Biochemist: How does a binder cover exposed aromatic rings while also satisfying the lysines and acids around them? That is the problem on this DUF4219 domain-containing protein from Mesangiospermae.

The target sequence is: MASNGIIPFQVSMLNNINYENWSIKMKALLEVQDIWEMVEKGYNESQDESNLSQAEKDSLRDSRKRDKKALYLIFQGLDDEAFEKISNVKSAKVARKKLQTSYNGAEQVKKVHLQILRGEFEALHMK

The starting 78-residue minibinder is: SPPPLSPAQRAKANLLKDLSEYLIDEVEENANKNLSEEQKRHYKEFAEKLLRLFEEVGPSEEFEEVKRRLREIIEKYS

Co-folded model of the target and the binder:
């Protein structure tokens, strides 16, 4: 419930070298907003509401609203390149997992790649 | 007339619509509050980002209402 309606601060921008720090801050923000559990575990979407009680319909609509809030917060921290990598997601859970795969692995590969290139350059120069 | 959206373009447009609707609702909920200049700039800049990304998807009558409301946010906080 967003009784004040104001998100208290801008989320820092994700880039190729800060994924670990960015993800820690994003998790903390989602926890303060009481939506981290939904991002981590997801929610049970139903396309056919005809068999749901009114209470179940209300719960589903609340889950969808909370999921959209989580997506909103996550995407505020993304530049256009990051957005394009996950522009087909339908939930915050999937968005977070795809960002983790895309940025955590890319950060590690870039660090190793640079070390390999430096070693090759050093070896070439020692001839 | 422009061609129909591909499945990938449609998925992107649907996500942009969801993000935009959240922003639109947020701005409306805060219409009577004294927002900081930083919050106003944030609303304007995020609306600009969403609209730019929408325009990359291409024209679609289905999403023109959301895009119009994003332009209203940009003008409101210009």

Structural biologist: The binder meets that surface with two helices and their connecting loop. All structures and binding changes here are computed predictions, not observations.

Biochemist: In binder helix 2, R52 forms a salt bridge with target D80. What does R52→Y do?

Structural biologist: Predicted affinity is lower. Tyrosine finds no lasting contact, probably because a neutral ring cannot replace the charge pairing.

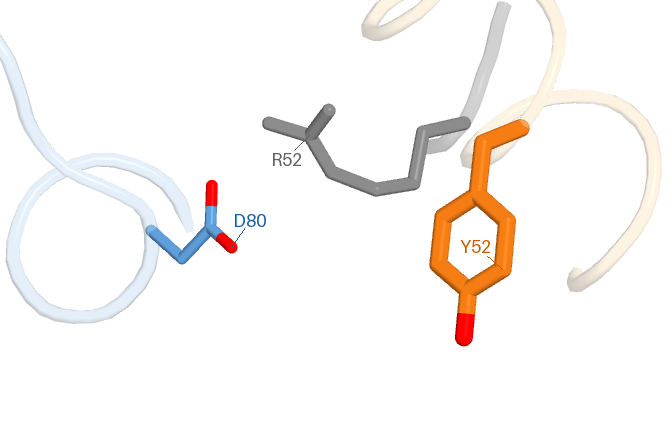
R52→Y beside target D80, with the old side chain gray, the new one orange and target residues blue. Here and below, any dashes link polar atoms that lie close in one sampled model; the text goes by what most predictions agree on, which may be fewer bonds.

Biochemist: What about L16→I, Q39→T, F46→L and K49→E together? On the target, the originals touch F83, I6, the Y72/F75/Q76 patch and the L78 backbone, respectively.

Structural biologist: This mutant ranks far lower, with no reliable placement. Losing an aromatic ring and putting an acid near target D80 could both hurt, but neither is isolated.

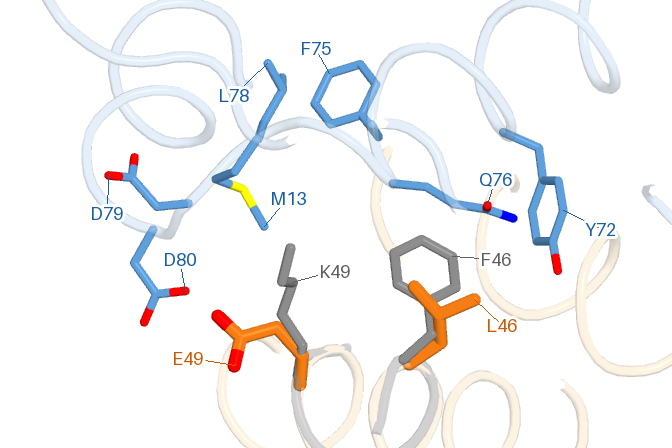
F46→L and K49→E, overlaid on the earlier pose, near target Y72, F75, Q76, L78 and D80.

Biochemist: The binder's loop residue L35 rests against target I6. And L35→K?

Structural biologist: The modelled interface deteriorates. Lysine only grazes I6, and binder H42 loses its hydrogen bond to target Q76. A charged side chain seems a poor partner for isoleucine.

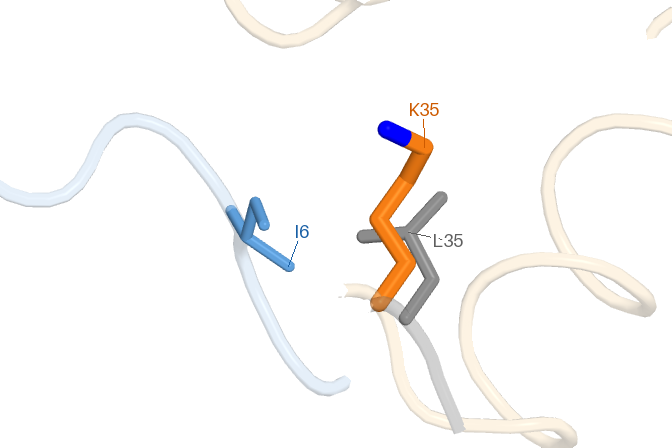
L35→K beside target I6.

Biochemist: In helix 1, K12 lies against target F83 and S87 and pairs with E84. How does K12→N fare?

Structural biologist: Computed binding goes down sharply. Asparagine just brushes target S87 and N88, and the binder shifts, bringing its E26 onto target Y72. Lysine probably supplies both reach and charge.

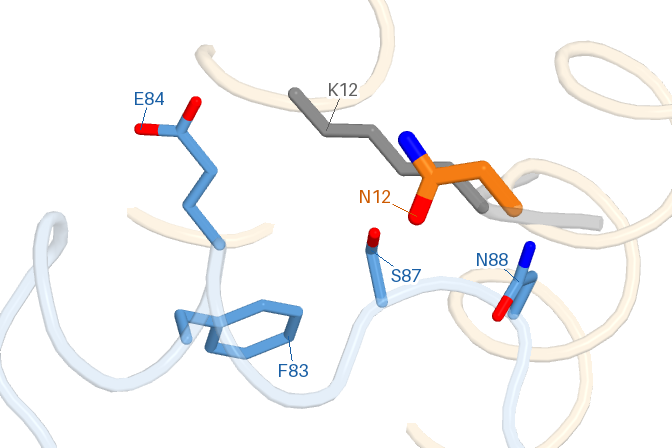
K12→N with target F83, E84, S87 and N88.

Biochemist: Nearby, L15 contacts target F75, F83 and S87. What happens with L15→V?

Structural biologist: It ranks lower. Valine touches target F75 and N88, apparently too short to reach F83. Binder K33 gains target N4, but binder D18 loses its salt bridge to target K68.

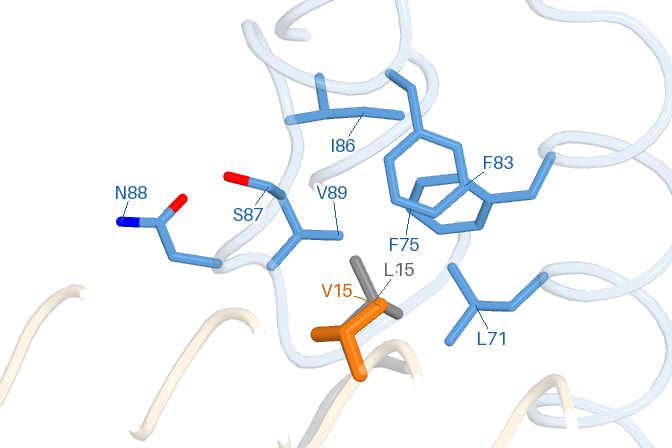
L15→V among target F75, F83, S87 and N88.

Biochemist: E29, in helix 1, has no consistent target partner. What about E29→R?

Structural biologist: Predicted affinity is essentially unchanged. Arginine merely skims target G5, presumably too little to matter. The start remains the running best.

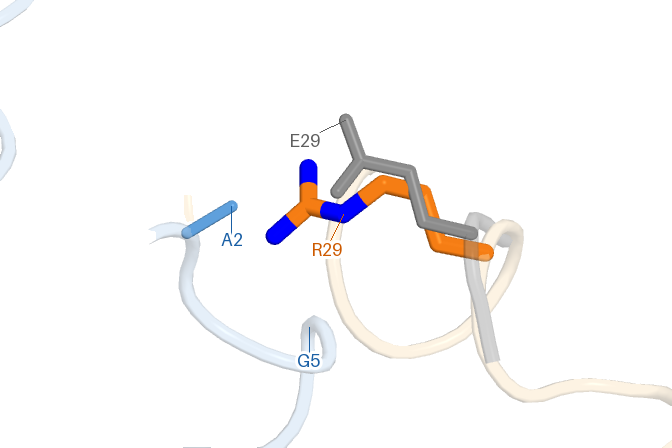
E29→R near target A2 and G5.

Biochemist: Suppose helix 1 takes L15→F, L23→M, E29→H and N30→M. L15 sits by target F83, L23 meets target Y72, E29 is free and N30 meets target I6.

Structural biologist: The modelled interface deteriorates greatly. F15 contacts target L71, F83, S87 and V89 but not F75. M23 keeps target Y72, which gains a hydrogen bond from binder H42. H29 stays free, and M30 only grazes target G5. The lost contacts may contribute, but no one substitution can be blamed.

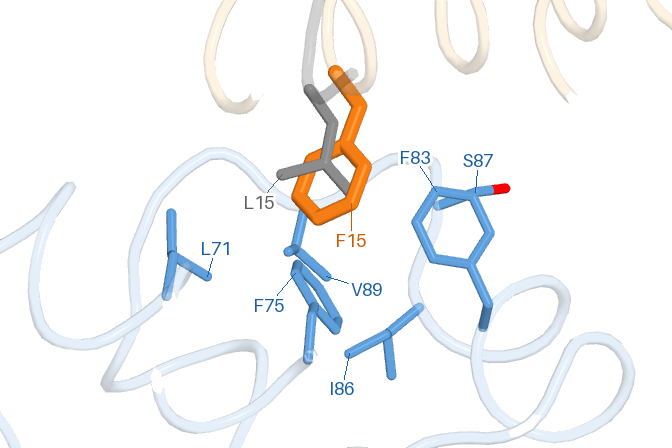
L15→F among target L71, F75, F83, S87 and V89.

Biochemist: And L23→R, E26→W, K33→N and L35→F? L23 touches target Y72, E26 brushes target G5, I6 and I7, and both loop residues lean on target I6.

Structural biologist: Predicted affinity is much lower. The binder moves, R23 scarcely reaches target G5, and the other three hold no contact. Binder H42 also stops resting on target Q76. Losing the grip on Y72 and I6 is a plausible cause.

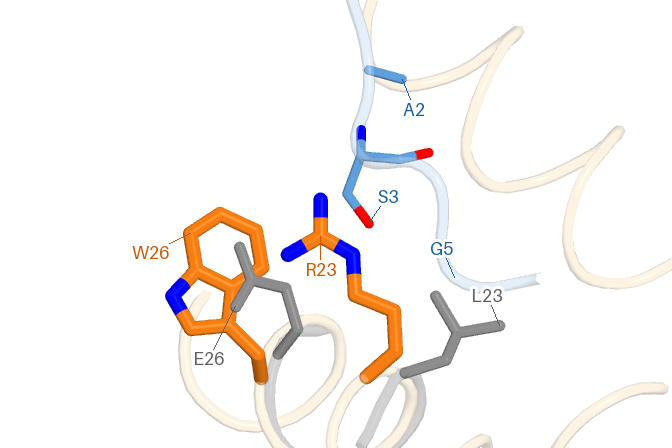
E26→W and L23→R near target A2, S3 and G5, with the old binder overlaid on the mutant's pose.

Biochemist: What of L19→W, Y22→L, N30→P and H42→N? Their present target partners are L71/F75/F83, K68/K69/Y72, I6 and Q10/Q76, respectively.

Structural biologist: The set is predicted to destabilize the complex severely, and no trustworthy pose emerges. Tryptophan might crowd the interface, and proline might disrupt helix 1.

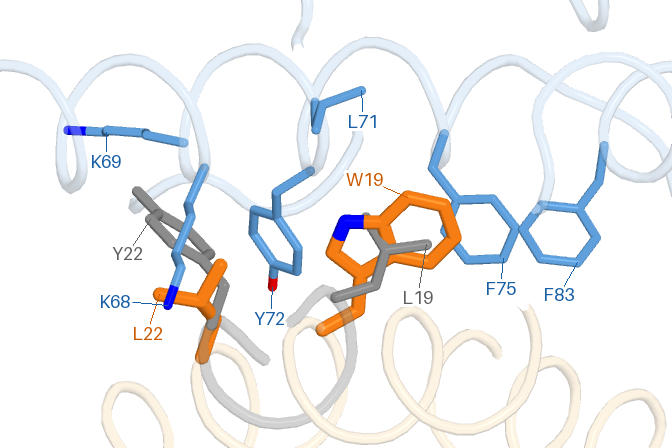
L19→W and Y22→L with target K68, K69, L71, Y72, F75 and F83.

Biochemist: How about L23→M alone, against target Y72?

Structural biologist: It ranks about the same and is not kept. Methionine retains Y72, and binder L15 gains target V89. One flexible hydrophobic chain seems able to replace another here.

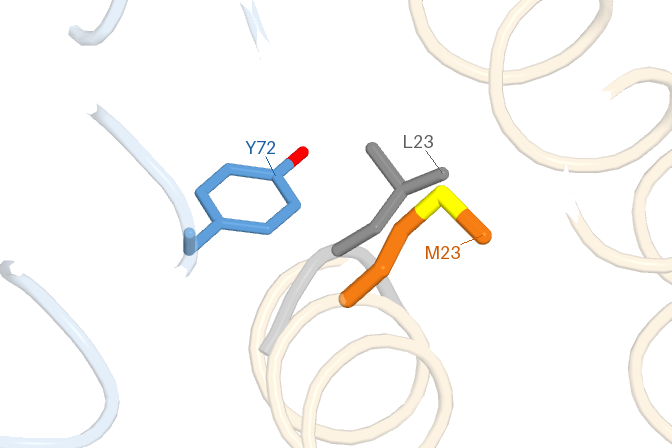
L23→M beside target Y72.

Biochemist: Then L23→V, E26→A, K33→N and H42→L? On the target, the originals meet Y72, the G5–I7 stretch faintly, I6 and Q10/Q76, respectively.

Structural biologist: Computed binding falls steeply, and the binder's position is uncertain. Leucine cannot reproduce histidine's hydrogen bond to target Q76, though any of the four could contribute.

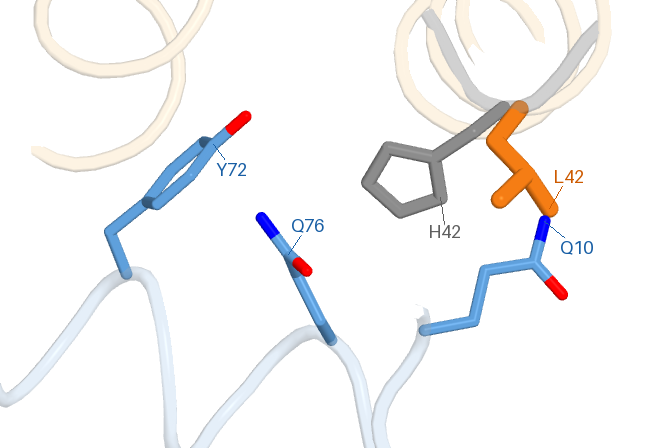
H42→L, overlaid on the earlier pose, with target Q10, Y72 and Q76.

Biochemist: In helix 2, K49 hydrogen-bonds to the backbone of target L78. What does K49→R do?

Structural biologist: Predicted affinity is higher, making this the running best. Arginine bonds to the backbones of target F75 and L78, lies against F75 and pairs with D80. Its broad guanidinium group probably suits this cluster of acceptors. Elsewhere, binder K12, E21 and H42 gain polar contacts, while L15, L23 and F46 lose some packing.

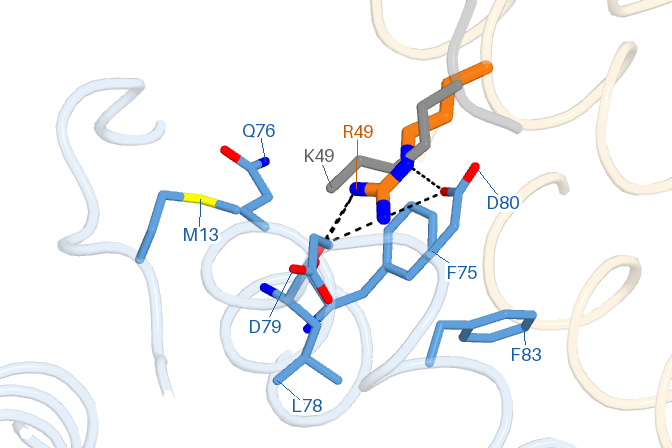
K49→R with target F75, L78 and D80.

Biochemist: With R49 in place, what about Y22→F, E26→V, F46→G and S60→D? Y22 contacts target K68, K69 and Y72, E26 grazes target I7, F46 contacts target Y72 and F75, and loop residue S60 has no target partner.

Structural biologist: The modelled interface improves, and all four join the running best. F22 keeps the same partners, V26 settles against target G5 and I7, G46 hardly reaches target Y72, and D60 stays free. Binder L19 gains target F83 and binder Y43 gains target I7, while binder H42 loses its hydrogen bond to target Y72. Valine may suit that nonpolar loop better than glutamate, but credit belongs to the set.

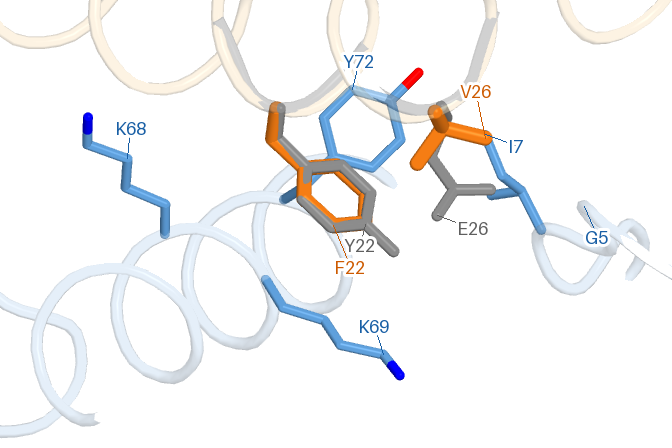
Y22→F and E26→V with target G5, I7, K68, K69 and Y72.

Biochemist: And K12→Y, L23→G, V26→W and R49→L? Those positions hold target F83/E84/S87, Y72, G5/I7 and F75/L78/D80, respectively.

Structural biologist: The mutant ranks far below the running best, with no dependable pose. Removing two salt bridges is a likely contributor, though the size changes in helix 1 could matter too.

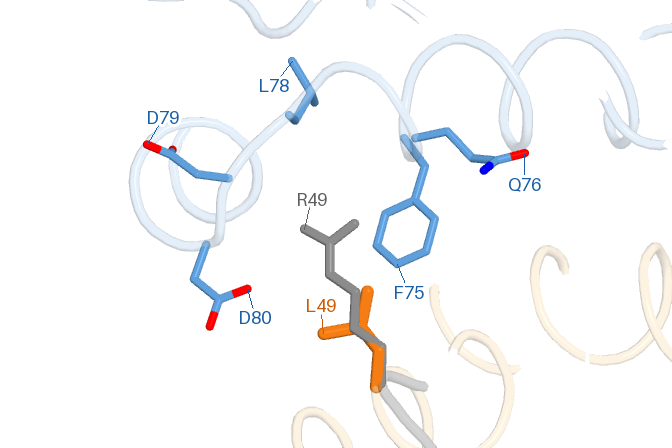
R49→L, overlaid on the earlier pose, with target F75, L78 and D80.

Biochemist: E21, in helix 1, pairs with target K68. What follows from E21→M?

Structural biologist: Computed binding holds about level, so E21 stays. Methionine makes no lasting contact and binder F22 leaves target K68, but binder D18 takes over the salt bridge, which may compensate.

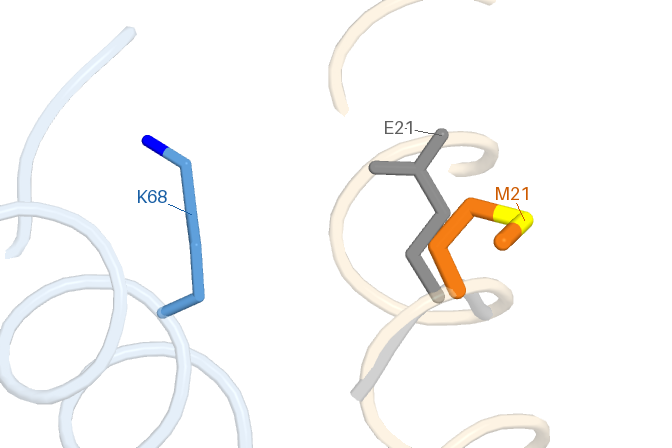
E21→M beside target K68.

Biochemist: In the same helix, L19 nestles among target L71, Y72, F75 and F83. And L19→V?

Structural biologist: Predicted affinity hardly moves, and L19 is retained. Valine loses F83 but keeps the other three, which may suffice. Binder E38 and H42 also lose target F9, without evident cost.

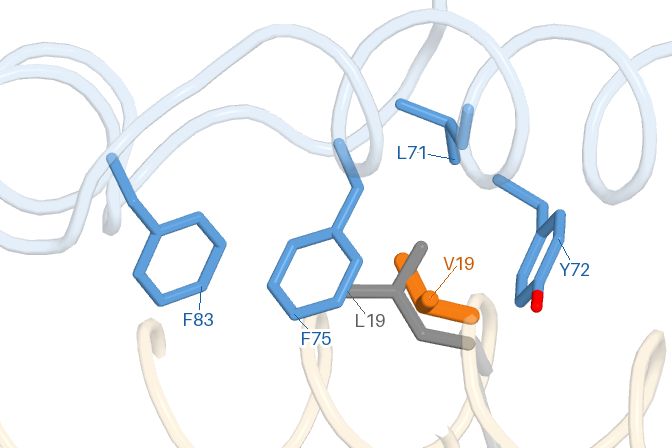
L19→V among target L71, Y72, F75 and F83.

Biochemist: Which design is best overall?

Structural biologist: The one carrying K49→R, Y22→F, E26→V, F46→G and S60→D, which ranks far higher than the start and has a confidently predicted interface.

Its sequence is: SPPPLSPAQRAKANLLKDLSEFLIDVVEENANKNLSEEQKRHYKEGAERLLRLFEEVGPDEEFEEVKRRLREIIEKYS

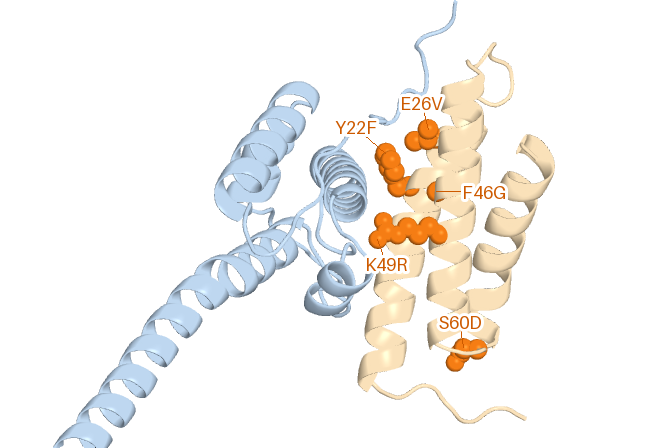
The whole final complex, with the target pale blue, the binder pale orange and side chains that differ from the start as orange spheres.

Biochemist: So what does this target want from a binder?

Structural biologist: The predictions favor long, positive side chains facing target D80 and E84: lysine at binder position 12 and arginines at 49 and 52, with R49 also bonding to the target backbone. They favor nonpolar cover for target Y72, F75 and F83, supplied by binder L15, L16, L19, F22, L23, L50 and L53. Position 15 prefers leucine to valine, whereas 19 tolerates valine and 23 methionine.

In the best model, binder V26, N30, Q39 and Y43 hold the target's N-terminal loop through packing and backbone hydrogen bonds, and binder H42 bonds to target Q76, although no single substitution tests these. An acid at binder 18 or 21 appears enough for target K68. The predictions argue against removing the positive charges, shortening position 15 or putting lysine at 35.